# Designing a minibinder for a Hahella cupin protein

The binder covers a mostly helical patch near the C-terminus of its target, a cupin domain-containing protein from an unclassified Hahella. The patch has a cluster of acidic residues at one end, leucines and a proline in the middle, and a lysine and a phenylalanine at the other end.

Target sequence: MTSDVSPSIQQLVDQLQLSPHPEGGFYRRIFAAPFVVSTPHGERPSATLIYYLLPLGAFSQWHRLRHDEIWLHLGGDRIQIHAIAPDGALVTQTIGPDGGRDAHVPRMRWLAAEPEPGPAGYALVSCIVSPGFDFADFEMGDADELTLLYPKHFDLILRLSRSGSQGG

Starting binder sequence: SEEEYERELRIQKKIIIGLSIIAQFLERIIARTGPDSEISRTARALLRIVRAAMEPVRKRGLELIAILREIRAAKRRQQ

The 79-residue binder meets this patch with two helices, and every residue numbered above 79 belongs to the target. All structures and binding outcomes here are computed rather than measured, so they may be mistaken. Each candidate carries one replacement and is compared with the parent sequence, the best design up to that point.

## The acidic end and the binder's periphery

How would you characterise the binding outcome of Arg76→Gly?

Predicted binding is essentially unchanged. This position lies late in the binder's second helix, and neither arginine nor glycine makes steady contact with the target, so there is probably little to lose. The parent sequence keeps Arg76.

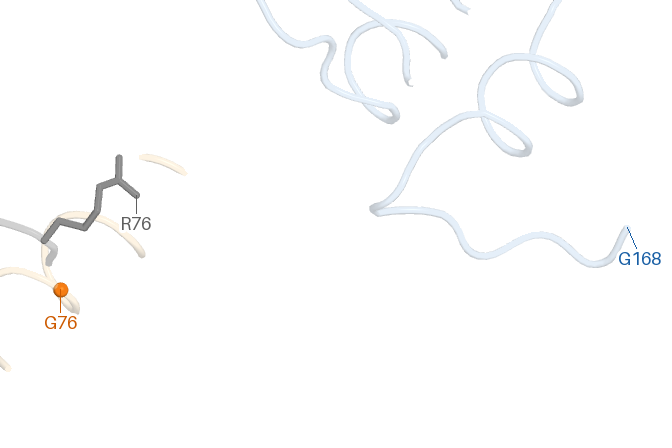
Arg76→Gly near target Gly168, with the old side chain in gray, the new residue in orange and the target in blue. Dashes in these pictures mark polar contacts in a single prediction; the text goes by what most predictions agree on, which may be fewer bonds.

Is binding to the target preserved, improved or reduced following Ile65→Met?

Reduced, according to the prediction. Ile65, on the second helix, rests against the target's Asp144, Glu145 and Leu148. Methionine keeps these contacts and reaches Asp142, but binder Arg69 loses its salt bridge to Asp142 and binder Leu9 loses touch with Asp144. The longer side chain may disturb its neighbours, and Ile65 stays.

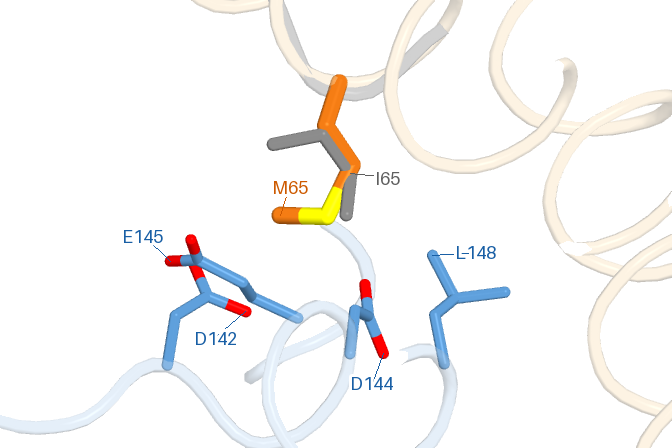
Ile65→Met with target Asp142, Asp144, Glu145 and Leu148.

Does binding get worse or better with the Arg72→Tyr candidate?

Much worse, the prediction suggests. Arg72, on the second helix, has no steady target contact, yet with tyrosine there the binder can no longer be placed reliably on the target. The contacts do not explain this, and Arg72 is retained.

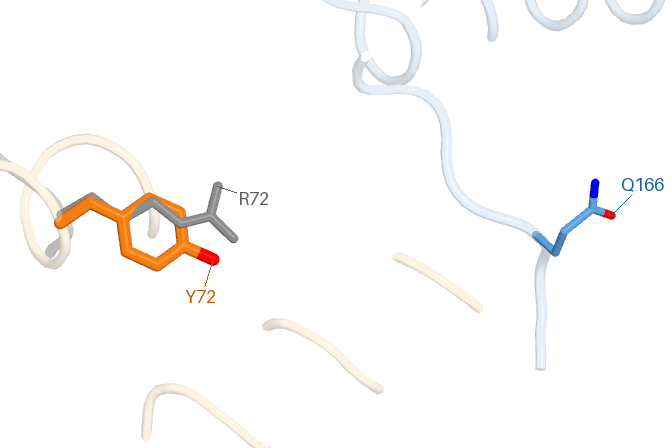
Arg72→Tyr with target Gln166.

Is the Leu9→Arg candidate predicted to bind the target more strongly?

No, it appears to bind far more weakly. Leu9, on the first helix, lies against the target's Asp144. Arginine might seem a natural partner for that acid, but no dependable bound arrangement emerges. Perhaps a long, charged side chain fits poorly here. Leu9 stays.

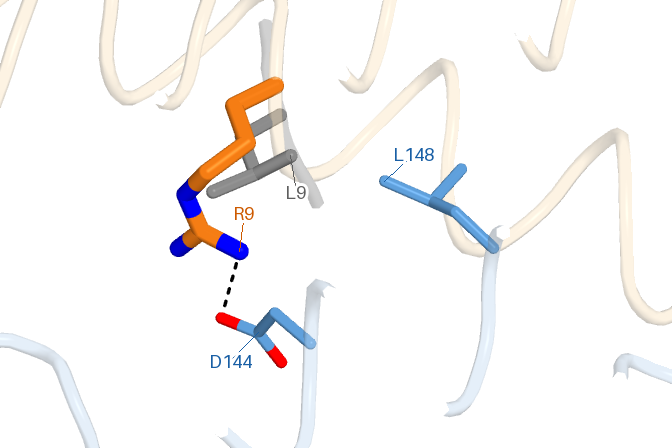
Leu9→Arg with target Asp144 and Leu148.

## Charged positions and the Asp144 face

What is the binding outcome of Arg51→Asp?

Improved binding is predicted. Neither residue makes steady target contact from this second-helix position, so direct contacts do not account for the gain. Reversing the charge may suit the approach to the target's Lys152, though that is conjecture. Asp51 enters the parent sequence.

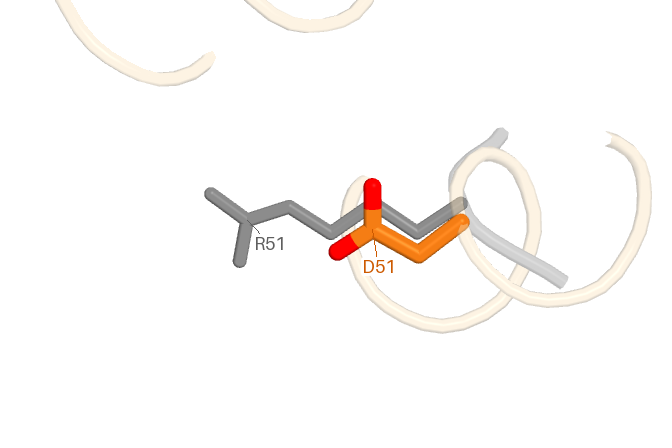
Arg51→Asp, with no target residue close enough to be drawn.

Does Lys13→Asp preserve, improve or reduce binding?

It greatly reduces predicted binding. Lys13, on the first helix, lies against the target's Asp144 and forms a salt bridge with it. With aspartate, the complex has no convincing arrangement, plausibly because two negative charges would face each other. The replacement is discarded.

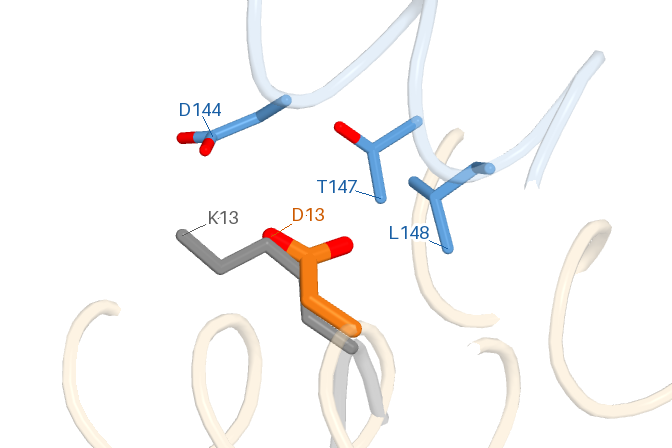
Lys13→Asp, laid onto the earlier design's pose, with target Asp144, Thr147 and Leu148.

Can you tell whether binding gets worse or better with Lys13→Leu?

Better, most likely, going by the prediction. Leucine gives up the salt bridge but still touches the target's Asp144, and adds Thr147 and Leu148. Binder Arg10 now pairs with Asp144, while binder Leu62 loses contact with Glu145. Position 13 seems better used for nonpolar packing, with a neighbour supplying the charge. Leu13 is carried forward.

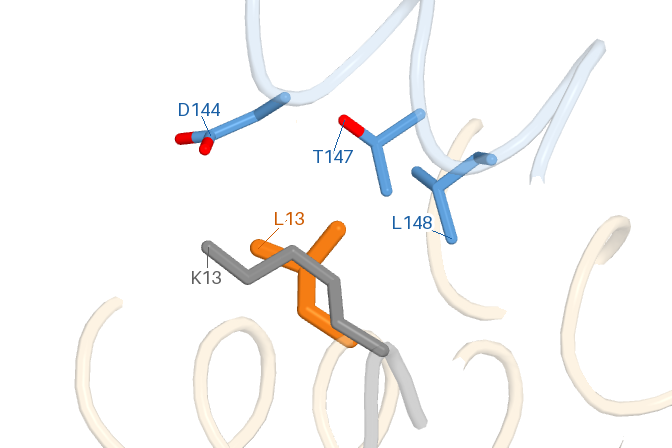
Lys13→Leu with target Asp144, Thr147 and Leu148.

Is the Arg58→Glu candidate expected to bind more strongly?

No, it appears to bind more weakly. Arg58, on the second helix, leans on the target's Leu148 and hydrogen-bonds to its backbone. Glutamate only grazes Leu148 and Leu149, and binder Ser20 and Gln24 lose contacts with Lys152. A negative charge may be unwelcome beside these leucines and their backbone carbonyls. Arg58 remains.

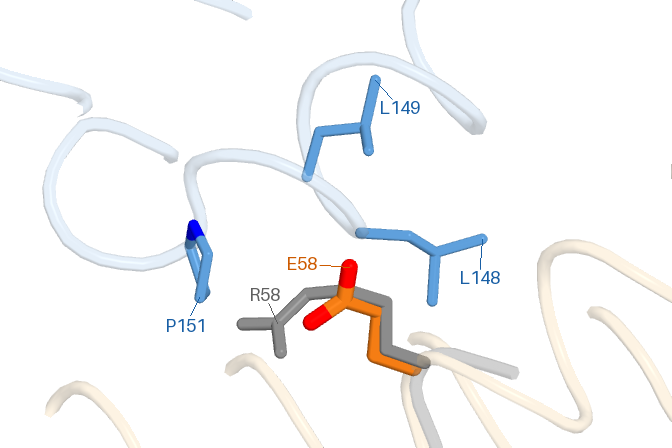
Arg58→Glu with target Leu148, Leu149 and Pro151.

How would you describe the binding outcome of Leu13→Val?

Binding is computed to be about the same. The shorter valine still meets the target's Asp144 and Leu148 but misses Thr147, and binder Gln24 loses its packing against Lys152. A smaller nonpolar group evidently suffices here, but without a gain the parent sequence keeps Leu13.

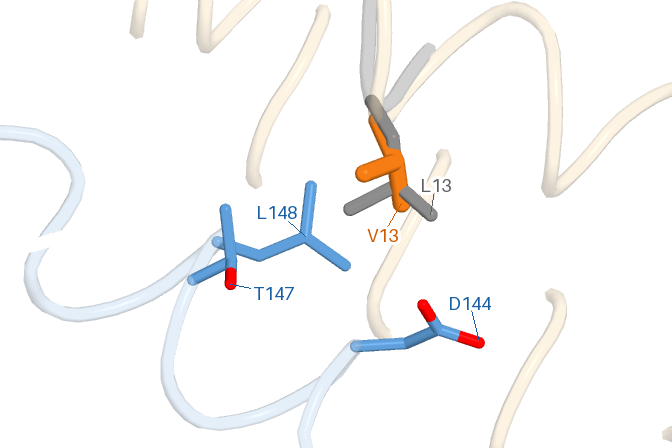
Leu13→Val with target Asp144, Thr147 and Leu148.

## Around Leu148, Pro151 and Lys152

Is binding preserved, improved or reduced following Ser20→Ala?

Improved, in the model. Ser20, on the first helix, touches the target's Pro151 and hydrogen-bonds to the backbone of Pro151 and Lys152. Alanine cannot make those side-chain bonds and instead nestles against Pro151 and Phe154. Elsewhere in the binder, Gln24 trades packing on Lys152 for a hydrogen bond to its backbone, Asp51 gains a salt bridge with Lys152, and Met54 reaches Pro151. A methyl group between two rings may let this whole end settle more snugly. Ala20 joins the parent sequence.

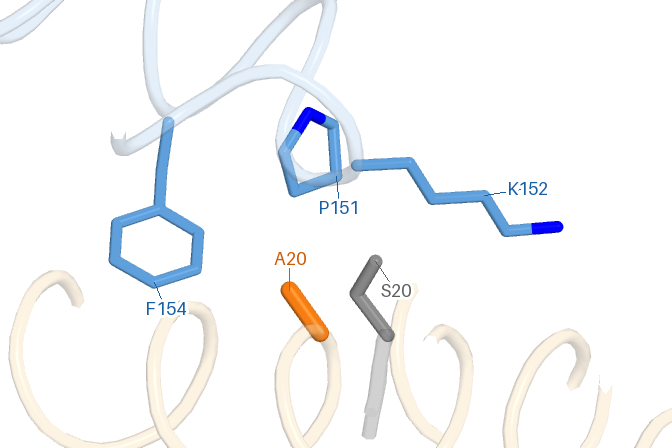
Ser20→Ala with target Pro151, Lys152 and Phe154.

Does binding get worse or better with Arg58→Ala?

Most likely neither, as modelled. Alanine loses the hydrogen bond to the target's Leu148 and hardly reaches that residue. Meanwhile, binder Leu62 gains contact with Glu145, and binder Glu6 no longer sits close to the like-charged Asp144. These shifts may compensate. Although the parent sequence has changed since glutamate was tried, that setback probably reflects the added acid more than the missing arginine. Arg58 is kept.

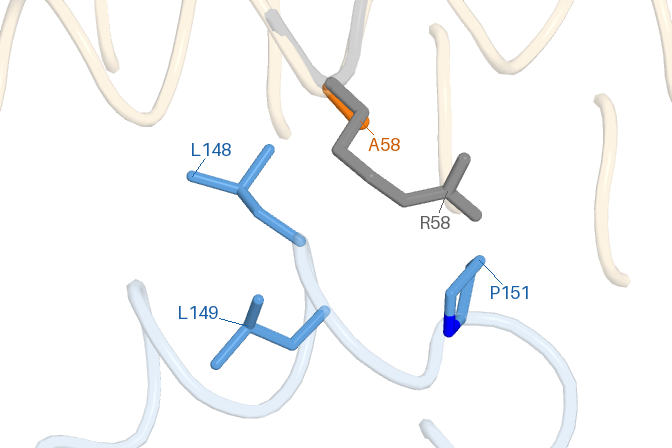
Arg58→Ala with target Leu148, Leu149 and Pro151.

Is the Ile16→Ser candidate predicted to bind more strongly?

No, it appears to bind more weakly. Ile16, on the first helix, sits against the target's Leu148 and Pro151, whereas serine merely brushes them and Thr147. A small polar group probably leaves this hydrophobic centre poorly covered. Ile16 stays.

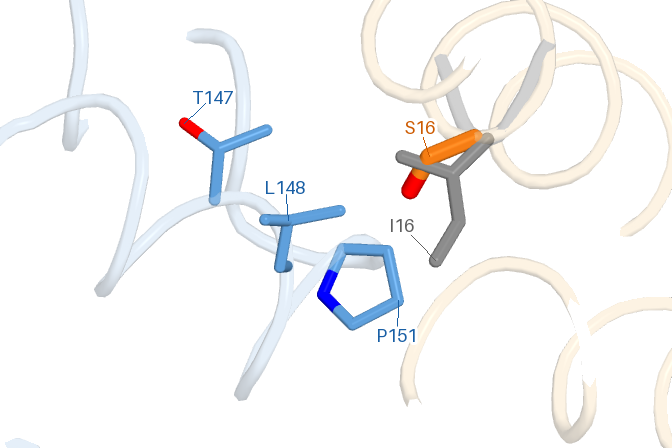
Ile16→Ser with target Thr147, Leu148 and Pro151.

How would you characterise the effect of Glu27→Arg on binding?

Impaired binding is expected. Glu27, on the first helix, lies along the target's Lys152 and forms a salt bridge with it. Arginine makes scant contact, and both the Gln24 hydrogen bond and the Asp51 salt bridge from the binder to Lys152 vanish. Like charges probably unsettle the network around that lysine. Glu27 is retained.

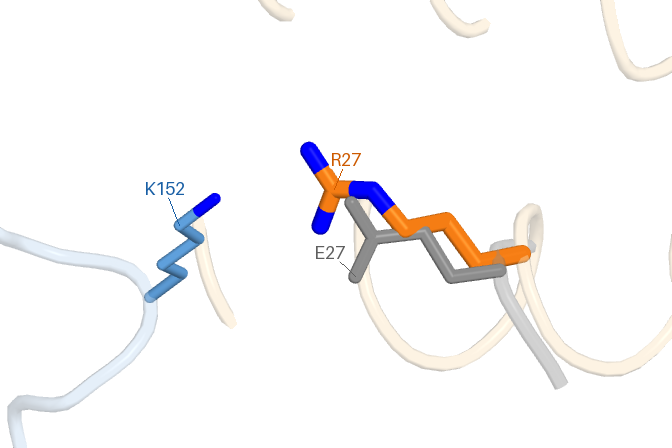
Glu27→Arg with target Lys152.

## The surface from Asp142 to Leu149

Does Leu62→Trp preserve, improve or reduce binding?

It reduces predicted binding. Leu62, on the second helix, meets the target's Leu148 and Leu149. Tryptophan adds Glu145, but three binder neighbours give something up: Arg58 its packing on Leu148, Ile65 its contact with Asp144, and Arg69 its salt bridge to Asp142. The bulky ring may prop the helix away from the surface. Leu62 remains.

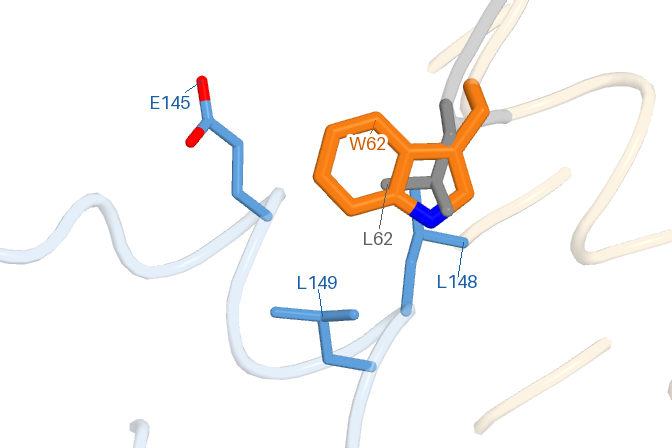
Leu62→Trp with target Glu145, Leu148 and Leu149.

Can you tell whether binding gets worse or better with Ile65→Leu?

Most likely neither, by the prediction. Leucine keeps only the target's Glu145 among isoleucine's partners, losing Asp144 and Leu148. Unlike methionine, it leaves the binder's other contacts intact, which suggests that sparing the neighbours matters more here than touching extra residues. The parent sequence keeps Ile65.

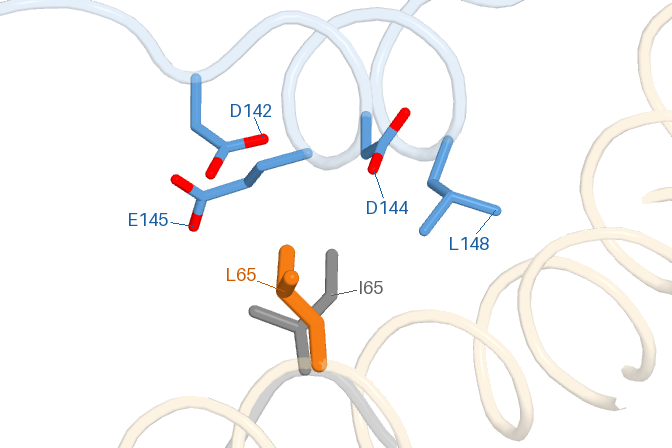
Ile65→Leu with target Asp142, Asp144, Glu145 and Leu148.

Is the Leu13→Met candidate predicted to bind more strongly?

No, it appears comparable. Methionine covers the target's Asp144, Thr147 and Leu148 just as leucine does, although binder Ile65 loses contact with Leu148. As with valine, nonpolar character seems to count for more than exact shape. Leu13 stays.

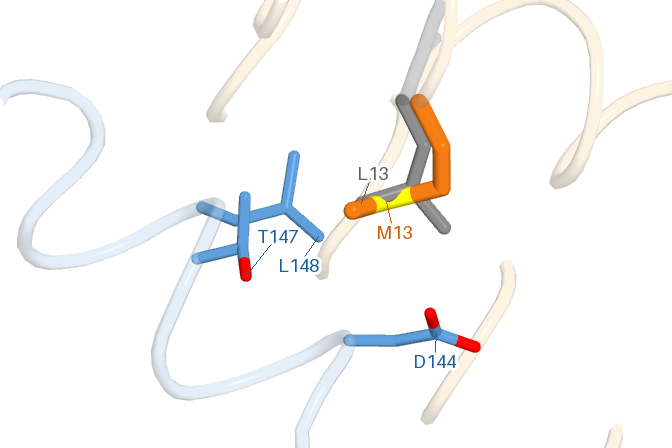
Leu13→Met with target Asp144, Thr147 and Leu148.

## What this target asks of a binder

The best design overall is Lys13→Leu/Ser20→Ala/Arg51→Asp. It is predicted to bind far better than the starting binder, with a confidently modelled interface.

Final binder sequence: SEEEYERELRIQLKIIIGLAIIAQFLERIIARTGPDSEISRTARALLRIVDAAMEPVRKRGLELIAILREIRAAKRRQQ

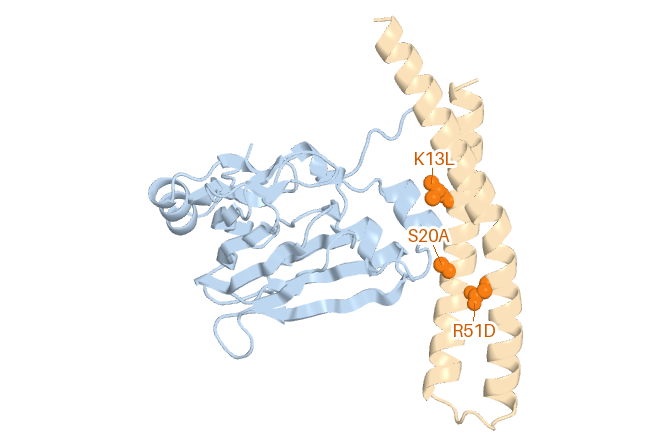
The whole final complex, with the target in pale blue, the binder in pale orange and the side chains at replaced positions 13, 20 and 51 as orange spheres.

The predictions favor a nonpolar centre over the target's Thr147, Leu148, Pro151 and Phe154. On the binder, that means leucine, valine or methionine at 13, a substantial hydrophobic residue such as isoleucine at 16, alanine at 20 and leucine at 62. Isoleucine or leucine serves at 65. Binder Ile17, Ile21 and Met54 extend this surface, though none was varied.

Around that centre, the modelled interface pairs opposite charges. Binder Glu27 and Asp51 engage the target's Lys152 while Gln24 bonds to its backbone. At the acidic end, binder Arg10 meets Asp144, and Arg69 meets Asp142 and Glu145. Binder Arg58 contacts Leu148, but alanine does about as well.

The predictions argue against acids at binder positions 13 and 58, arginine at 9 or 27, serine at 16 and, for reasons that remain unclear, tyrosine at 72. They also disfavor tryptophan at 62 and methionine at 65, each of which reaches more of the target while costing its neighbours their contacts.